The target is a bacterial carboxypeptidase family protein, possibly just one domain of it: MKMKLVDSNSKKPLANTRMQLQIKGKNSGFLTLTTDPKGEFTLDDKYKNQQMTASVNGMQSQWTTISENATIQIASRQSVMEKMK

The starting binder is a nanobody of 126 residues: QVQLVESGGGLVQPGGSLRLSCAASGSFSTDYVVGWYRQAPGKQRELVAHISYGGRTDYADSVKGRFTISRDNAKNTVYLQMNSLKPEDTAVYYCNEFAMRIQPYGQIELRPLGSWGQGTQVTVSS

In silico complex, binder last:
Amino acid sequence: MKMKLVDSNSKKPLANTRMQLQIKGKNSGFLTLTTDPKGEFTLDDKYKNQQMTASVNGMQSQWTTISENATIQIASRQSVMEKMK
Amino acid sequence: QVQLVESGGGLVQPGGSLRLSCAASGSFSTDYVVGWYRQAPGKQRELVAHISYGGRTDYADSVKGRFTISRDNAKNTVYLQMNSLKPEDTAVYYCNEFAMRIQPYGQIELRPLGSWGQGTQVTVSS
């Protein structure tokens, strides 16, 4: 299943970004991965319909259902600082 | 299944240092890694660092260069040396053993093997 990581404020893809996923449910655990230049990543189909949350530099996403074309939205520290200006 | 006890937390000022200990009731498995995770109030648990039985280490980007994980297999203990502490490091710190597996798309999966302990509180405030 191919999915995407985007900045929740700018909606731009977060390319080449190292993240941790916490997956709960049947195939629970912690994954470490890096998004590709398009901000995309692929998970094994065994995680389908389970819930995940991403962590990037201390910022955490909402729980997101793992499915084809799912999008994780996370605020980057830079975009949070820009918005607060 | 070994029992793990975290210790060494406390209150420190920003820029301070602490050393956490993860003491096992028996020998760590040669097949598993030992990892430190932390959880701040209202947040999800996140990886801090892990170390293999052979001493290979990995760190979260947020702590790299400030924290050092190490192990003493003769004492059945894993340590986390935390330097240059920041307020965002405030959390309860937990250790566990993990089965580490490479997933079909090259992701590294850590599956916790034991129950999470009570953890040790680290508070960084001025």

The site centers on a target strand running through Phe30, Leu31 and Thr32, with Ser28 and Gly29 leading into it and Thr42, Leu43, Asp44, Lys46 and Tyr47 nearby. The binder's CDR3 loop lies along this strand and pairs with it, backbone to backbone. The binder's framework and CDR2 reach further target residues, including Arg18, Gln20, Gln60 and Trp63. Numbering runs sequentially along each chain, without an antibody numbering scheme.

Every structure and outcome here is computed by comparing predicted complexes, and none is measured. Each round makes one mutation in the current lead, the best design so far.

Does methionine in place of the binder's Glu109 compromise binding? It doesn't; predicted binding is much stronger. The glutamate in this CDR3 position rests against the target's Leu31 and hydrogen bonds to Tyr47. Methionine gives up the hydrogen bond but lies against both residues and also reaches Ser28 and Gly29. A flexible, nonpolar side chain plausibly suits this patch better than a charge that must shed water to sit there. Elsewhere, the binder's Arg111 is no longer close to the like charge of the target's Lys46, which may help, while its Tyr105 loses touch with Asp44. This design becomes the current lead.

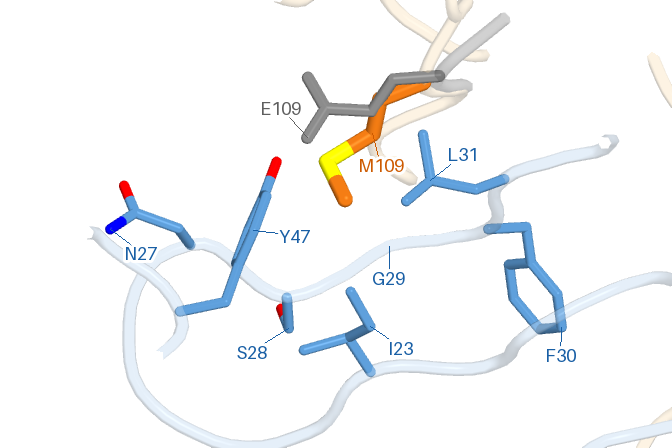
Methionine in place of Glu109 near the target's Ser28, Gly29, Leu31 and Tyr47, with the old side chain gray, the new one orange and target residues blue. Here and below, any dashes link polar atoms that lie close in one sampled model; the text counts only contacts that most of the models share.

In which direction does phenylalanine in place of Leu110, the next CDR3 residue, push binding? Upward, in the prediction. Both residues make the same backbone hydrogen bond with the target's Phe30, and no new contact appears to explain the gain. Phe110 joins Met109 in the current lead.

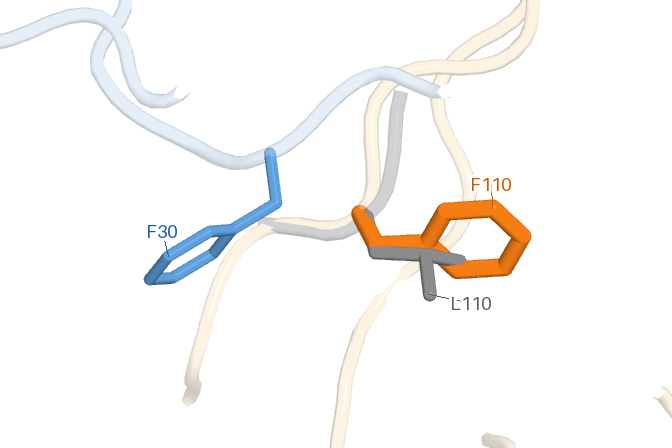
Phenylalanine in place of Leu110, beside the target's Phe30.

Does valine in place of Ile108 strengthen the binder's hold on the target? No, predicted binding stays roughly where it was. In the current lead this CDR3 isoleucine only grazes the target's Phe30 and Leu31, and valine does the same. Both are branched, nonpolar residues comfortable in a strand, so trimming one carbon probably matters little. The binder's Leu47 picks up a contact with the target's Gln20, to no evident benefit. Ile108 stays.

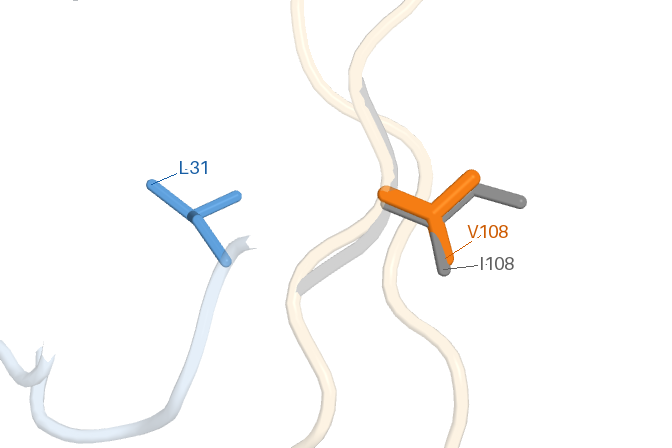
Valine in place of Ile108, with the target's Leu31.

Is binding compromised by arginine in place of Tyr105? Yes, the model has it falling sharply. The tyrosine, also in CDR3, lies against the target's Thr42 and Leu43, whereas arginine touches only Thr42. It forms no salt bridge with the nearby Asp44, so the ring seems to be traded for a charge with no partner. The binder also loses the hydrogen bond from its Gln103 to Lys46 and the contact between its Pro112 and Phe30. The mutation is dropped.

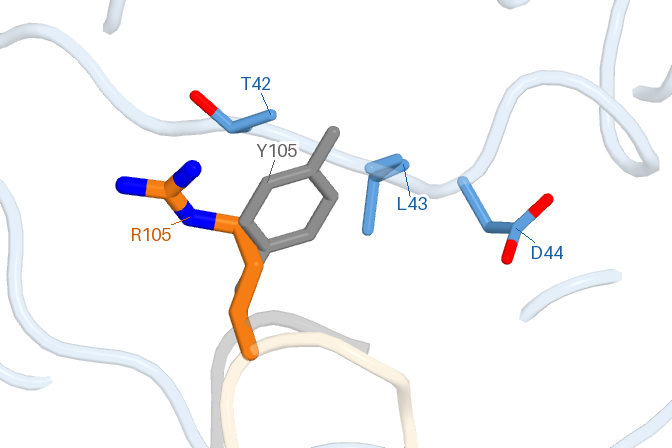
Arginine in place of Tyr105, near the target's Thr42, Leu43 and Asp44.

Which way does binding move with tryptophan in place of Met109? Downward, by the prediction. Methionine now touches the target from Ser28 through Leu31, plus Tyr47. Tryptophan covers all of that and adds Asn27, while the binder's Ile108 and Phe110 gain contacts with Thr32. But the binder's Gln103 loses its hydrogen bonds to Lys46 and Tyr47, and Pro104 comes away from Asp44. The bulky ring may be fitting in at the expense of the rest of the loop. Met109 stays.

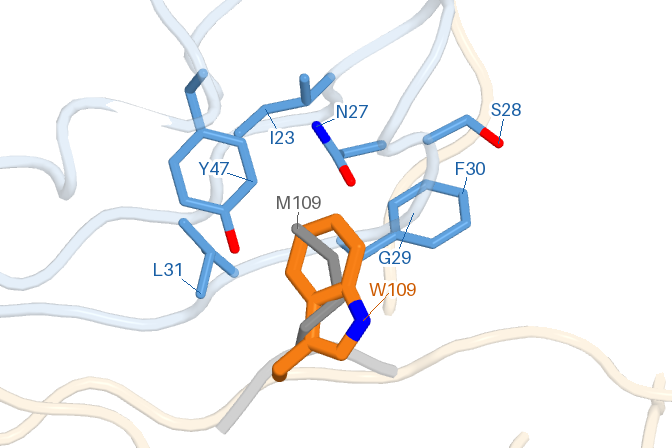
Tryptophan in place of Met109, with the target's Asn27 through Leu31 and Tyr47.

Does putting glutamate back in place of Met109 tighten the binder's grip? No, modelled binding gets weaker. Glutamate keeps the contact with the target's Leu31, hydrogen bonds to Tyr47 and even forms a salt bridge with Lys46. However, it leaves Ser28, Gly29 and Phe30 uncovered, and the binder's Pro112 also loses Phe30. New contacts from the binder's Tyr105 and Gln107 do not make up the difference. An exposed salt bridge competes with water and is apparently worth less here than methionine's close fit, so the lead is unchanged.

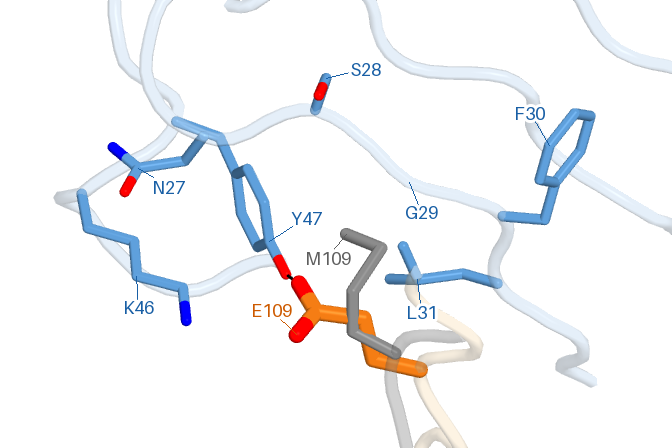
Glutamate in place of Met109, with the target's Leu31, Lys46 and Tyr47.

Does isoleucine in place of Tyr105 hurt binding? Yes, predicted binding is far weaker. Isoleucine still touches the target's Thr42 and Leu43, just as tyrosine does. Elsewhere, the binder's Gln107 gains Leu33 and its Pro112 loses Phe30, which hardly explains so large a drop. Being nonpolar is evidently not enough, and a flat ring may sit on this surface in a way that a branched chain cannot. The lead keeps Tyr105.

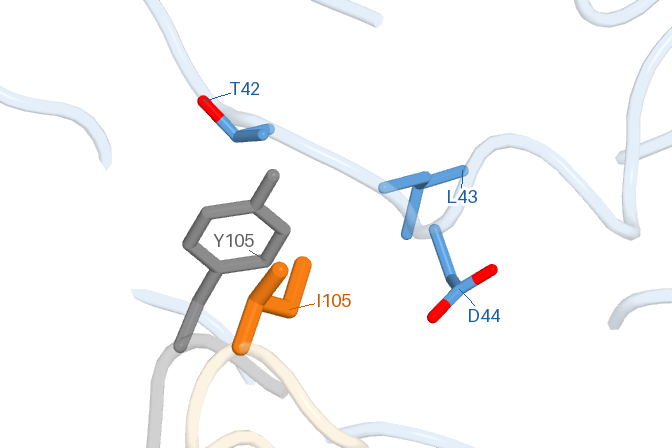
Isoleucine in place of Tyr105, near the target's Thr42, Leu43 and Asp44.

In which direction does threonine in place of Phe98 push binding? Upward, according to the model. This CDR3 phenylalanine rests against the target's Phe30, while threonine makes no lasting contact with the target. The binder also loses the contact from its Trp116 to Phe30, and the hydrogen bonds from its Glu46 to Ser55 and its Tyr59 to Arg18. In return, its Gln103 and Gln107 settle against Leu31, and Gln107 against Leu33 too. One reading is that removing a large ring lets CDR3 seat better along the strand. Thr98 is carried forward with Met109 and Phe110.

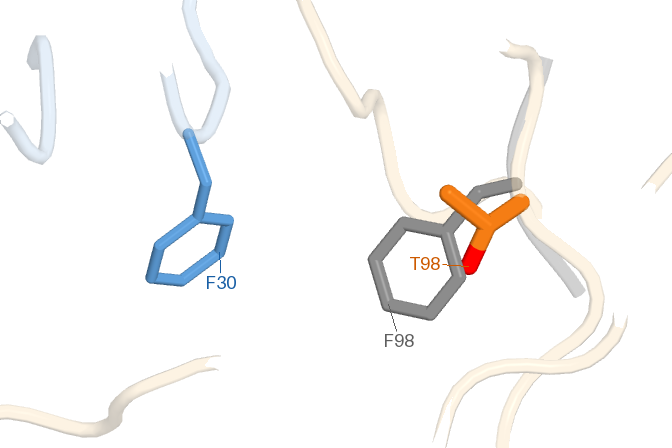
Threonine in place of Phe98, with the target's Phe30.

Does phenylalanine in place of Tyr59 strengthen the hold? No, computed binding is about the same. In the current lead this CDR2 residue only brushes the target's Arg18, with or without its hydroxyl group. The hydroxyl seems to do nothing for the interface, and the mutation is not kept.

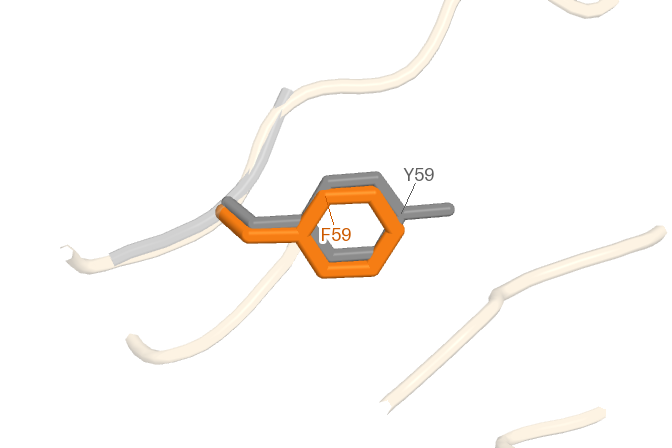
Phenylalanine in place of Tyr59, with no target residue close enough to be drawn.

Is binding compromised by tryptophan in place of Tyr105? No, predicted binding is intact, though no better. Tryptophan lies against the target's Thr42 and Leu43 and extends to Asp44. Meanwhile the binder's Gln103 loses its contact with Leu31 and its hydrogen bond to Tyr47, and Met109 slips off Ser28. Tolerance of another aromatic residue supports the idea that this position needs a ring. Tyr105 remains.

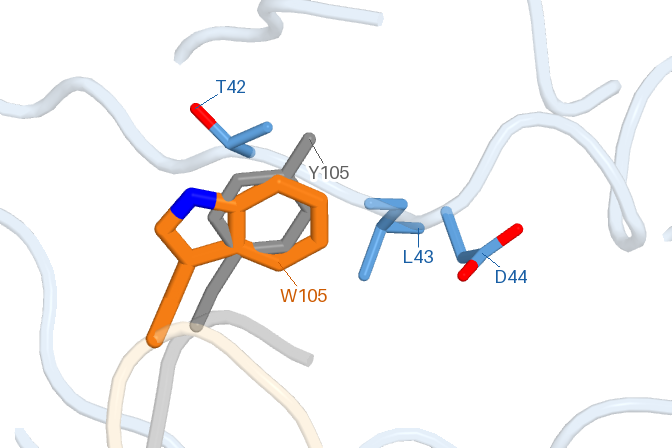
Tryptophan in place of Tyr105, near the target's Thr42, Leu43 and Asp44.

Where does arginine in place of Phe110 take binding? Steeply downward, in the prediction. In the current lead, phenylalanine makes its backbone hydrogen bond with the target's Phe30 and also leans on Thr32. With arginine, the model cannot place the binder reliably, so there are no new contacts to read. A long, positive side chain may be unwelcome on this uncharged stretch of strand, though that is only a guess. The mutation is discarded.

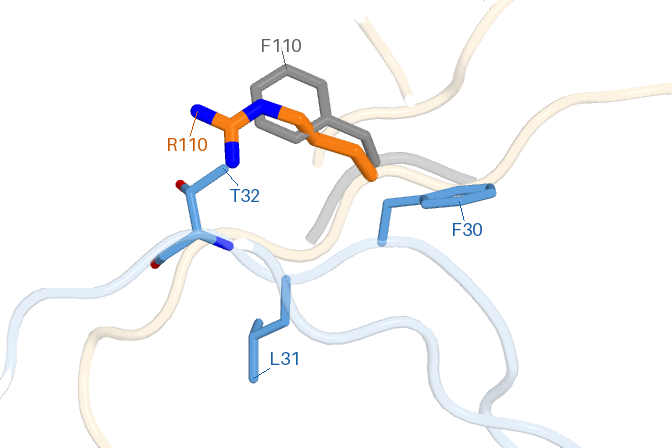
Arginine in place of Phe110, laid onto the earlier design's pose beside the target's Phe30, Leu31 and Thr32.

Does asparagine in place of Phe110 strengthen binding? No, the prediction stays about level. Asparagine preserves the backbone hydrogen bond with the target's Phe30 but loses the contact with Thr32, and the binder's Met109 loses Ser28. A small, neutral, polar residue can therefore stand in for the ring, which suggests that the backbone pairing matters more than side chain bulk. The lead keeps Phe110.

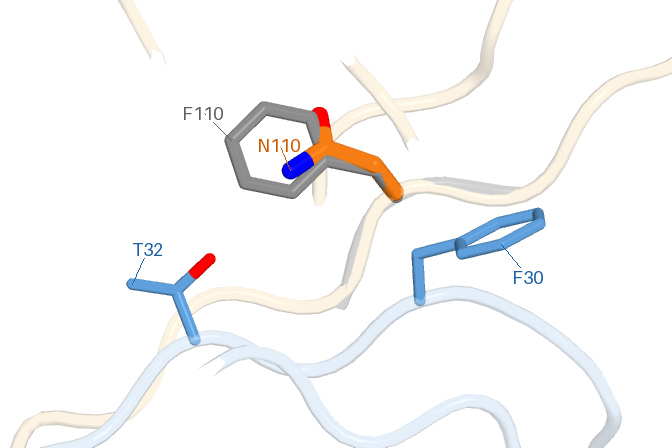
Asparagine in place of Phe110, with the target's Phe30 and Thr32.

Does proline in place of Phe110 compromise binding? Yes, predicted binding is much worse, and the model finds no trustworthy arrangement for the complex. Proline has no backbone amide hydrogen to donate and restricts the shape of the chain. It would likely disrupt the pairing that phenylalanine makes with the target's Phe30. The lead is unchanged.

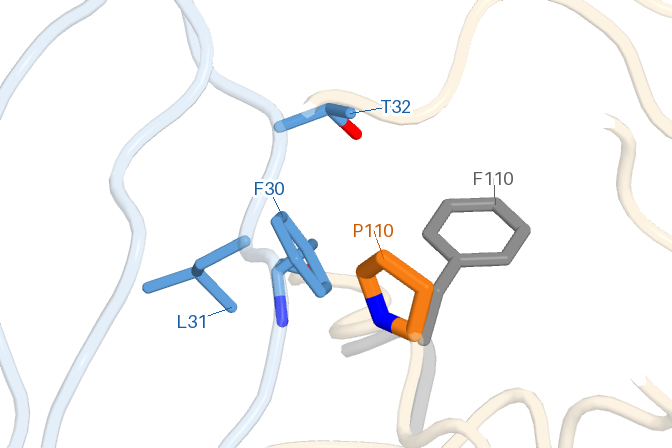
Proline in place of Phe110, laid onto the earlier design's pose beside the target's Phe30, Leu31 and Thr32.

Which way does glutamate in place of Met109 push binding now that the lead carries Thr98? Downward again, by the model. Glutamate once more touches the target's Leu31 and bonds with Lys46 and Tyr47, while giving up Ser28, Gly29 and Phe30. The binder's Arg45 gains Phe30 and its Tyr105 gains Asp44, but its Gln103 loses Leu31. The preference for methionine holds with either residue at position 98, so Met109 stays.

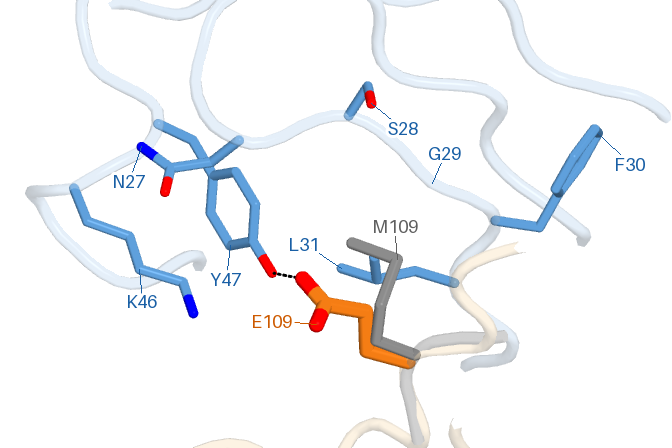
Glutamate in place of Met109, with the target's Ser28 through Leu31, Lys46 and Tyr47.

Does histidine in place of Tyr105 firm up the binder's hold? No, expected binding hardly moves. The smaller ring touches the target's Thr42 but not Leu43, and the binder's Met109 loses Ser28. Arginine also keeps only Thr42 and fares far worse, while isoleucine keeps both and fares far worse too. Those two are tested before Thr98 arrives, but ring shape still seems a better guide than which residues are touched. Tyr105 is retained.

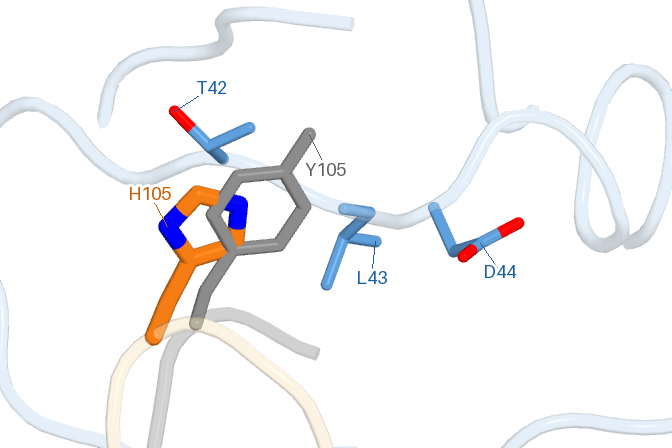
Histidine in place of Tyr105, near the target's Thr42, Leu43 and Asp44.

Is binding weakened by tyrosine in place of Phe110? No, predicted binding holds steady. Tyrosine keeps the backbone hydrogen bond with the target's Phe30 and the contact with Thr32, and it also nestles against Phe30. The extra contact brings no clear gain, consistent with a position that works mainly through its backbone. Phe110 stays.

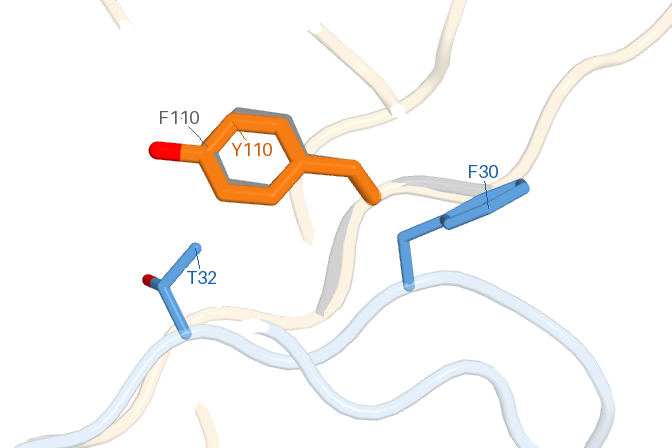
Tyrosine in place of Phe110, with the target's Phe30 and Thr32.

In which direction does leucine in place of Tyr59 push binding? Nowhere; the prediction stays put. Tyrosine only skims the target's Arg18, and leucine has no consistent contact with the target. The ring here appears as dispensable as the hydroxyl, and the lead keeps Tyr59.

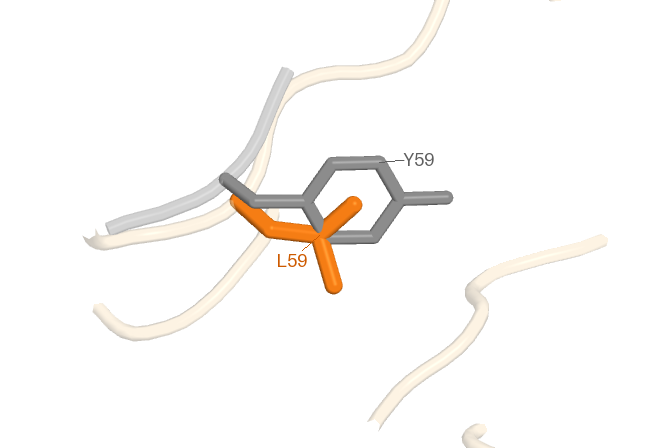
Leucine in place of Tyr59, with no target residue close enough to be drawn.

The best design overall carries Thr98, Met109 and Phe110. It is predicted to bind far better than the starting nanobody, with a confidently modelled interface: QVQLVESGGGLVQPGGSLRLSCAASGSFSTDYVVGWYRQAPGKQRELVAHISYGGRTDYADSVKGRFTISRDNAKNTVYLQMNSLKPEDTAVYYCNETAMRIQPYGQIMFRPLGSWGQGTQVTVSS

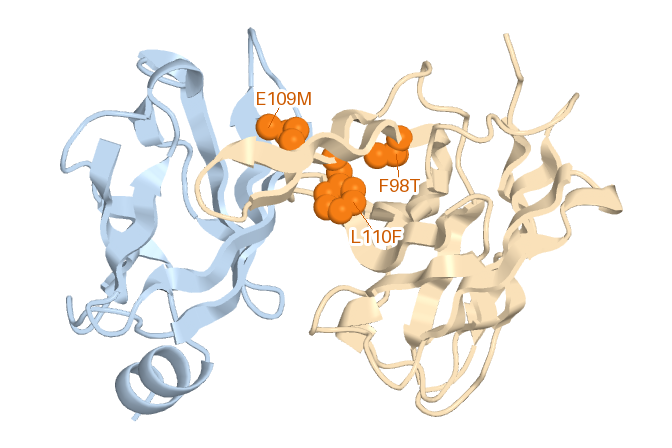
The whole final complex, with the target pale blue, the binder pale orange and the side chains that differ from the start as orange spheres.

For this target, the predictions favor a CDR3 that pairs with the strand from Phe30 to Thr32 through the backbones of binder positions 108 and 110. Position 108 takes isoleucine or valine. At 110, phenylalanine does better than leucine, and tyrosine or asparagine serves about as well as phenylalanine, while arginine and proline should be avoided. Position 109 does best with flexible, nonpolar methionine spread over the target's Ser28 through Leu31 and Tyr47, ahead of both charged glutamate and bulky tryptophan.

At binder position 105, the predictions favor an aromatic ring by the target's Thr42, whether tyrosine, tryptophan or histidine, and strongly disfavor arginine and isoleucine. Small threonine is preferred to phenylalanine at 98, and position 59 is indifferent to the changes tried.

Other contacts are present in the final model but never tested directly. The binder's Gln103 hydrogen bonds to the target's Lys46 and Tyr47, its Asp58 and Asp61 form salt bridges with Arg18, and its framework residues Tyr37 and Gln44 lie against Phe30 and Trp63 respectively. Above all, the predictions favor side chains that let the whole loop sit well, even when a larger or charged one offers an extra contact.